The starting design is an 81-residue minibinder that lays its third and fourth helices against the target, a flavin reductase family protein.

Target sequence: MALQTQNPVPVLPEFKDAMAEFPSGVTVATCRNARGEAYGATLSSVTSLSLDPPMVLACFARNSTTLQALYPGVSFRVHVLAEGQEDVAMAFAGRSSDKFANVDWHKDEAGPPRLKGCTLVLTCRVAHVIPGGDHMIVTGLVDDTQMAHDCRPLVYHRRRMGALPEL

Starting design: MSEYKEYSDEELRELLIKAIRIHTDASEEEVNKLADFILNNEGFKENYMLYANLGVMPDSAYSEYFISIAAGVLEVKLEKQ

Modelled complex:
């Protein structure tokens, strides 16, 4: 089904190729819906937004099932994946009915699913859900951070995932 | 200078009712119940007021999405009573 506006925005065919040059961390956002069911999605559009208050933003496609659980006040987590977690990235990028089946996470912990082995975990609350083209921008107030300095972050660049070289 | 407008509850309620009627087949009772739910939830209220200031309500894909989410949350809340 094609979406149509009154003044169509031109398609820019090279845009995907251009953005592939932009390196990013590979992240997975997790949350629970109002029924307590666990959701998660792989994202590359996550960034720091504010220091005071501490905030991030994360962008979700408007048809994301994970986005349906993200509304003001909802707790969610953002995970920066580590080297060796490419399978986790793929699991949450797909449309499987059970994205958590082969992923290592803290099943006995209340709140948004917390994945194991990540270099960074941010625990957040949704502040706003803002229009952004075919995506929604979710802004999050950051309540807690957990950092693991003994592993290297997973990086997405030129449509390939790999470890960040040691600096 | 254009400033952020602080819509009154009554003003925002009128916009919400329009949006719900545009995007759903809800009965009059259901329309009012959903509008009240949104207005009594500070997060939803503030987020929809932002939409009003951005000019993306009541008739937009964004407003439709927001109403659908709020309706789903209310449905679950009522099931748990």
């Amino acid at each position: 089904m094609a979406l149509q506006t009154q003044n169509p925005v031109p398609v820019l065919p090279e845009f995907k190729d251009a953005m592939a040059e932009f390196p990013s961390g590979v992240t997975v956002a997790t949350c629970r819906n109002a029924r307590g069911e666990a959701y998660g999605a792989t994202l590359s559009s996550v960034t720091s937004l504010s220091l005071d208050p501490p905030m991030v933003l994360a962008c979700f496609a408007r048809n994301s099932t994970t986005l349906q659980a993200l509304y003001p006040g909802v707790s969610f987590r953002v995970h920066v994946l580590a080297e060796g977690q490419e399978d986790v990235a793929m699991a949450f990028a797909g449309r499987s009915s059970d994205k958590f089946a082969n992923v290592d996470w803290h099943k006995d912990e209340a709140g948004p699913p917390r994945l194991k082995g990540c270099t960074l975990v941010l625990t957040c609350r949704v502040a706003h859900v803002i229009p952004g083209g075919d995506h929604m921008i979710v802004t999050g107030l950051v309540d807690d951070t957990q950092m693991a300095h003994d592993c290297r972050p997973l990086v997405y660049h030129r449509r390939r995932m790999g470890a960040l070289p040691e600096l | 200078m254009s400033e952020y407008k602080e819509y009154s509850d009554e003003e925002l309620r009128e916009l919400l009712i329009k949006a719900i009627r545009i995007h759903t087949d809800a009965s009059e009772e259901e329309v009012n119940k959903l509008a009240d739910f949104i207005l009594n939830n500070e997060g939803f209220k503030e987020n929809y007021m932002l939409y009003a200031n951005l000019g993306v309500m009541p008739d937009s894909a964004y407003s439709e999405y927001f109403i659908s989410i709020a309706a789903g949350v209310l449905e679950v809340k009522l099931e748990k009573q």

All structures here are computed, and every effect described reflects how a predicted interface is rated, not a measurement.

On binder helix 3, F44 rests against target Y71 and P72, and L50 against target H128. Binder N47 and Y51 both hydrogen bond to the backbone of target V129. On helix 4, binder Y62 meets target R62, P131 and M136, while binder Y65, I69 and V73 cover target L67, Q68 and Y71. Farther along, binder V76, E79 and K80 reach the target loop bearing A34 and R35.

How does a candidate fare with the binder replacements Y51W in helix 3 and E79L in helix 4?

Result: It ranks lower than the start, which remains the working design. Y51 hydrogen bonds to target V129 and leans on target P131, while E79 forms a salt bridge with target R35. Tryptophan lacks the hydroxyl and leucine the charge, but the candidate cannot be placed reliably, so the cause is uncertain.

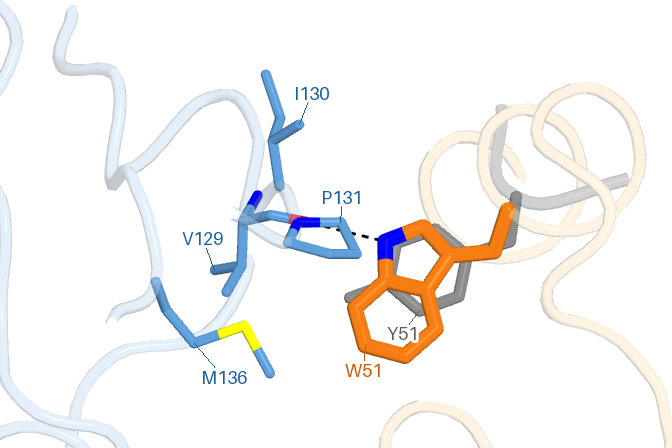
Y51W near target V129, I130 and P131, with the old side chain gray, the new one orange and target residues blue. Throughout, dashed lines are the polar contacts of just the one model drawn; the text follows the consensus of the predictions, so the two can differ.

What happens with F44V in helix 3 and I69K in helix 4?

Result: Predicted binding is far weaker, and no dependable binding arrangement emerges. Both original residues lie against target Y71. Shrinking one and charging the other probably strips nonpolar cover from that ring, though their effects cannot be separated.

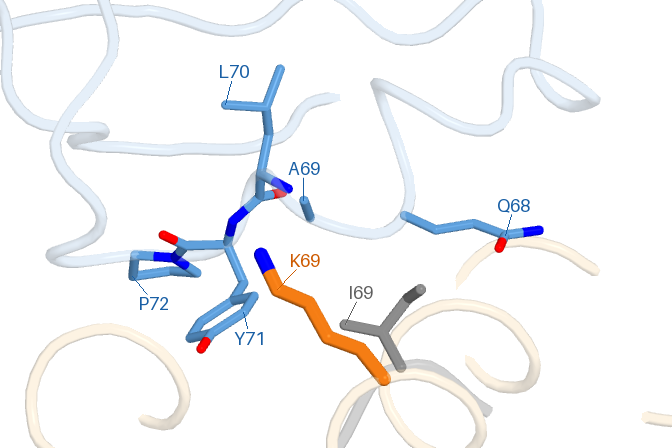
I69K, laid onto the earlier design's pose, beside target Q68, Y71 and P72.

What about N47D in helix 3 together with V73W in helix 4?

Result: The candidate ranks far worse, and its position on the target is unresolved. N47 fits against target P72 and H128 while bonding to the V129 backbone, and aspartate cannot donate a hydrogen bond as the amide can. Tryptophan may also be too bulky where V73 meets target Y71.

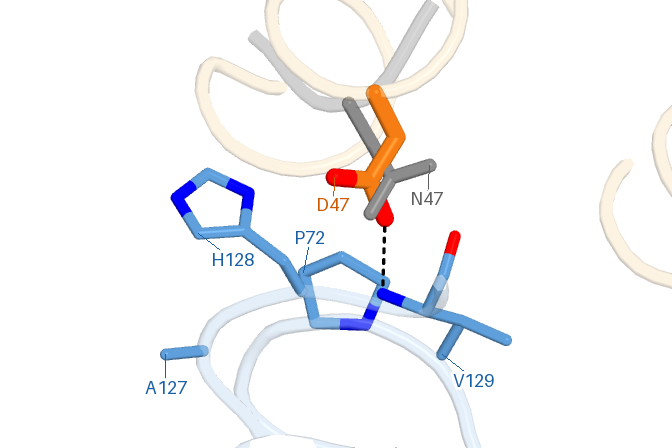
N47D among target P72, H128 and V129.

How do V73T and E79D, both in helix 4, affect the design?

Result: Predicted binding is much weaker, with no trustworthy model of the complex. Threonine brings a hydroxyl to valine's nonpolar contact with target Y71, and aspartate shortens the acid that reaches target R35. Either seemingly mild replacement could be responsible.

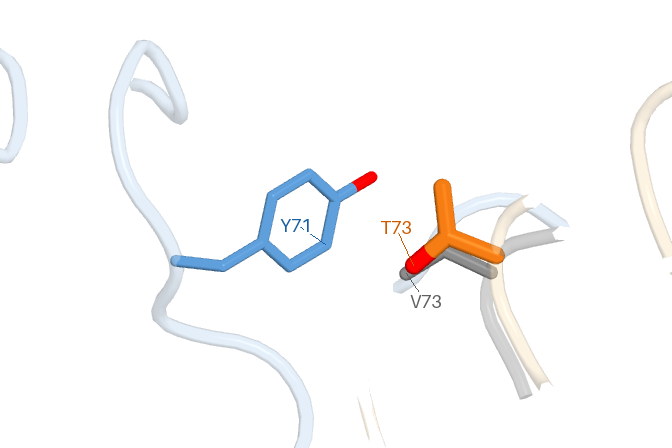
V73T next to target Y71.

Where does a candidate with F44W in helix 3 and A61D in helix 4 rank?

Result: It ranks higher and becomes the working design. A61 only grazes target R62, whereas D61 forms a salt bridge with it. W44 keeps an aromatic ring against target Y71, though here without phenylalanine's contact with target P72. The charge pair is a plausible source of the gain, but the larger ring may contribute too.

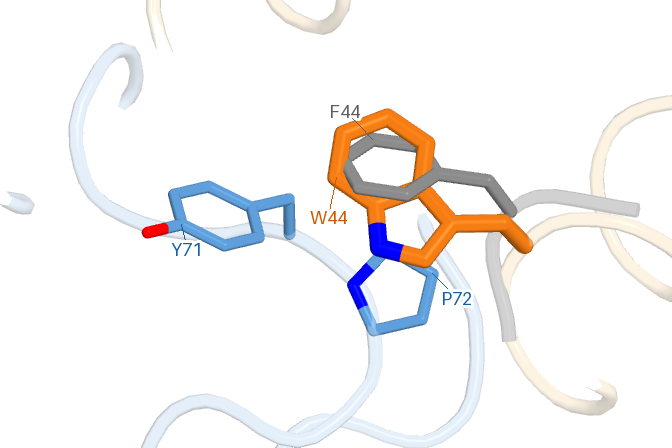
F44W beside target Y71 and P72.

What does L50M in helix 3 do on its own?

Result: Predicted binding is weaker, so leucine stays. Both side chains sit against target H128 and I130, and the contacts alone do not explain the drop. A branched side chain may suit this strand surface better than flexible methionine.

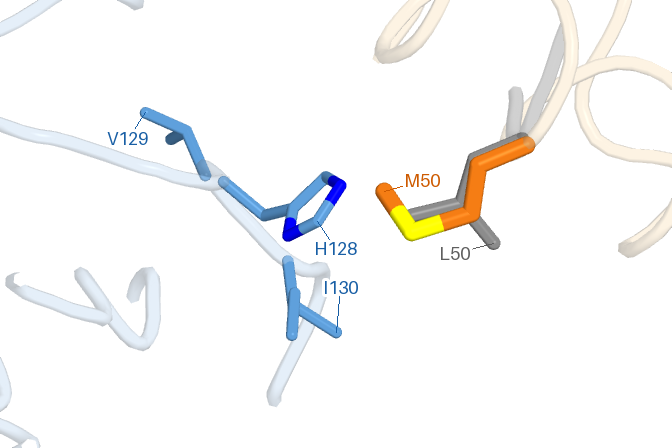
L50M along target H128, V129 and I130.

How does N47T in helix 3 fare when paired with Y65W in helix 4?

Result: The pair ranks far lower and leaves the docking uncertain. Threonine may be too short to reproduce the bond from N47 to the target V129 backbone. Tryptophan could also crowd the spot where Y65 rests on target L67.

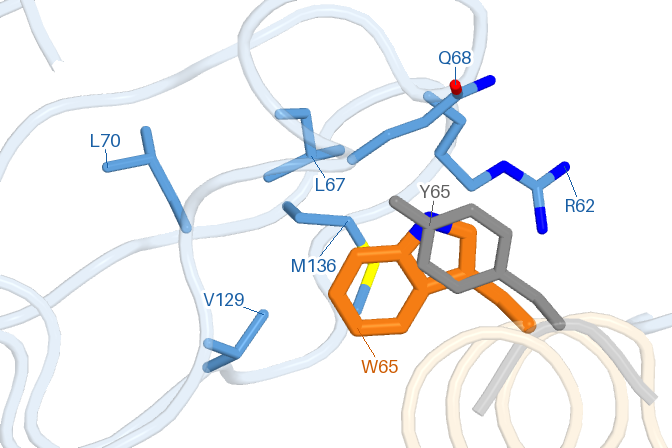
Y65W near target R62, L67 and Q68.

What follows from F66M and V73G in helix 4?

Result: Predicted binding is far weaker, and the binder finds no convincing placement. Glycine removes the side chain that meets target Y71 and tends to loosen helices. F66 has no consistent contact with the target, so any effect of replacing it may come through the binder's own fold.

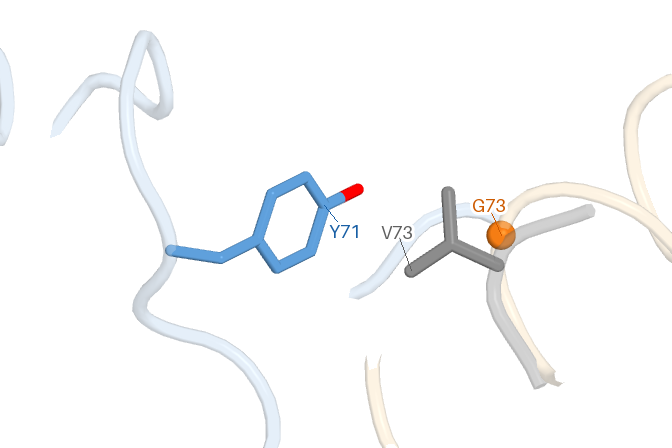
V73G beside target Y71.

What is the effect of Y65Q alone in helix 4?

Result: Predicted binding is stronger, and Q65 joins W44 and D61 in the working design. Tyrosine's contact with target L67 gives way to a hydrogen bond with the backbone of target R62. The slender amide seems to have the reach to satisfy that backbone, which apparently outweighs losing the ring.

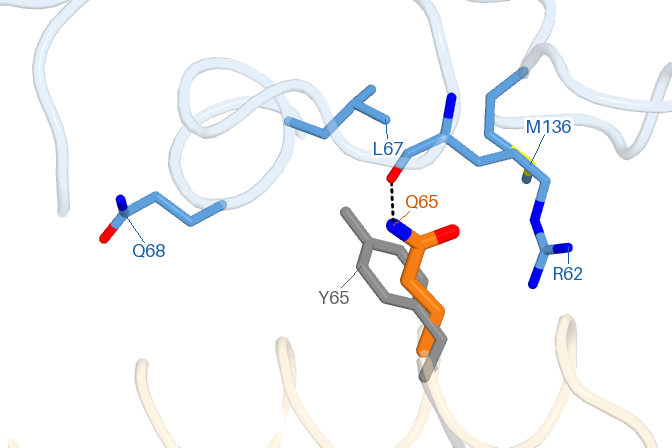
Y65Q among target R62, L67, Q68 and M136.

And what of Y51M in helix 3?

Result: The ranking is about the same, and Y51 is retained. Methionine gives up the hydrogen bond to target V129 but still lies on target P131. Meanwhile binder L54 gains contact with target I130, and binder V56 with target P131, so added nonpolar packing may offset the lost bond.

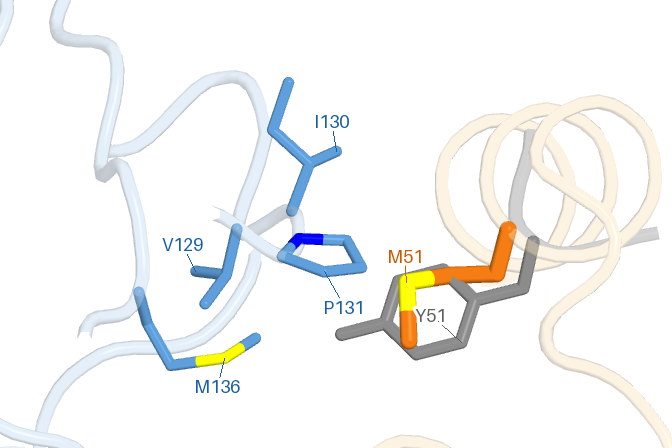
Y51M near target V129, I130 and P131.

How does the design respond to L50Q in helix 3 with Q65N in helix 4?

Result: It ranks far worse. Q50 stays against target H128 and adds a hydrogen bond to it, but loses leucine's contact with target I130. N65, one carbon shorter than glutamine, loses the bond to the target R62 backbone and finds no lasting partner. Either loss, or both, could account for the fall.

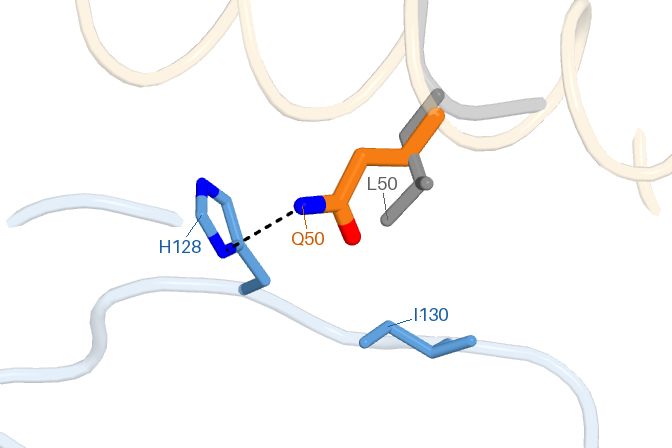
L50Q beside target H128 and I130.

What comes of V56I in a binder loop and D61E in helix 4?

Result: Predicted binding is weaker, and neither replacement is kept. I56 settles against target P131, which valine only brushes, and E61 preserves the salt bridge to target R62 while also lying along its side chain. These fuller contacts do not explain the decline.

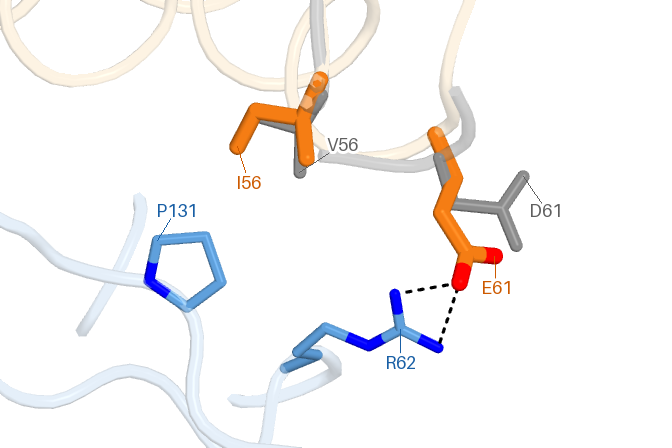
D61E and V56I with target R62 and P131.

How does a candidate carrying L50I in helix 3 and M57E in the following loop compare?

Result: It ranks better, and both replacements enter the working design. I50 keeps leucine's contact with target H128 but not with I130, and neither M57 nor E57 engages the target consistently. The contacts offer no clear reason for the gain, and neither replacement can be credited alone.

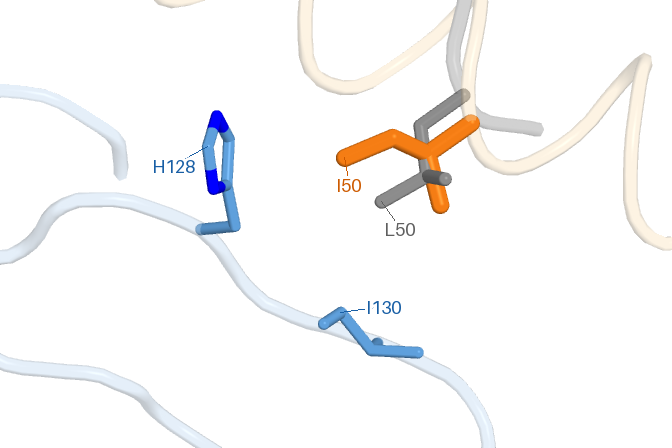
L50I next to target H128 and I130.

What does the single replacement N47F in helix 3 do?

Result: Predicted binding is far weaker, with no reliable fit to the target. Phenylalanine's side chain cannot hydrogen bond to the target V129 backbone, and its ring may not fit beside target P72 and H128. Because the replacement is made alone, it points directly to the importance of this position.

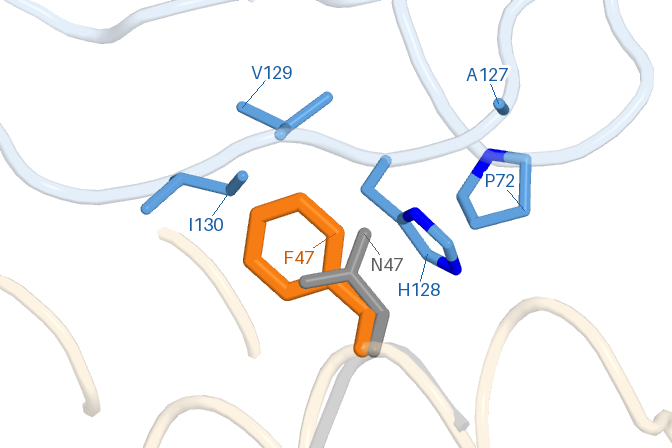
N47F, laid onto the earlier design's pose, near target P72, H128 and V129.

What happens when Y51M in helix 3 is combined with G72E in helix 4?

Result: Predicted binding is essentially unchanged, and the working design stands. Y51, which at this stage simply rests on target P131, becomes a methionine that skims target V129 and P131. E72 forms a salt bridge with target R35 where glycine has no regular partner. The two effects may cancel, or both may be small.

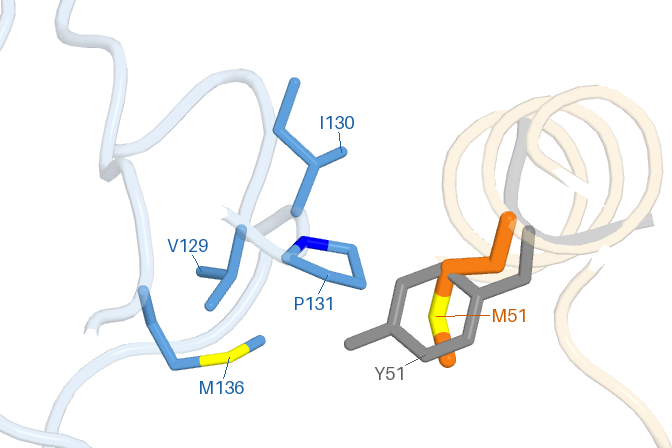
Y51M beside target V129, P131 and M136.

Where do N47T in helix 3 and Y62F in helix 4 leave the ranking?

Result: The candidate ranks far lower. T47 loses the bond to target V129 and makes only glancing contact with that strand and target P72. F62 still meets target R62, P131 and M136 but, lacking the hydroxyl, loses tyrosine's bond to the target G133 backbone. The missing hydrogen bonds are a likely cause, in unknown proportions.

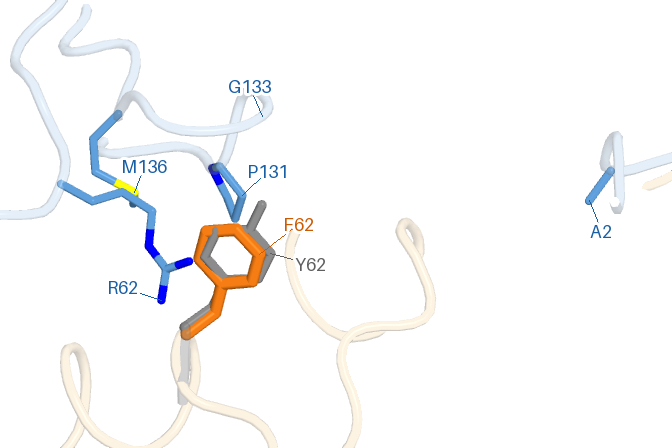
Y62F among target R62, P131, G133 and M136.

The best design overall carries F44W, L50I, M57E, A61D and Y65Q. It ranks far higher than the start, and its interface is predicted with confidence.

Final design: MSEYKEYSDEELRELLIKAIRIHTDASEEEVNKLADFILNNEGWKENYMIYANLGVEPDSDYSEQFISIAAGVLEVKLEKQ

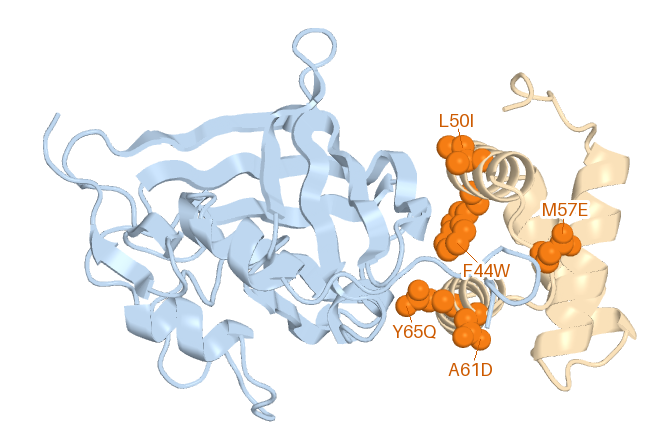
The final complex, with the target pale blue, the binder pale orange and side chains that differ from the start as orange spheres.

Against this target, the predictions favor polar side chains that reach its backbone, surrounded by nonpolar packing. The clearest cases are binder N47, bonding to target V129, and Q65, bonding to target R62. Every candidate that replaces N47 ranks far worse. Binder Y62 adds a similar bond to target G133, though it is never tested alone.

Around target Y71, the favored set is an aromatic residue at binder position 44 with aliphatic I69 and V73. A branched nonpolar residue at binder position 50 appears to suit target H128, while position 51 accepts tyrosine or methionine over target P131. Binder D61 and E79 supply acids for target R62 and R35, and binder V76 covers the target's A34 and R35.

The predictions argue against replacing N47 or putting methionine at binder position 50. With less certainty, since the evidence comes from paired replacements, they also discourage shortening Q65, removing the Y62 hydroxyl, altering E79, or making the side chains around target Y71 smaller or more polar.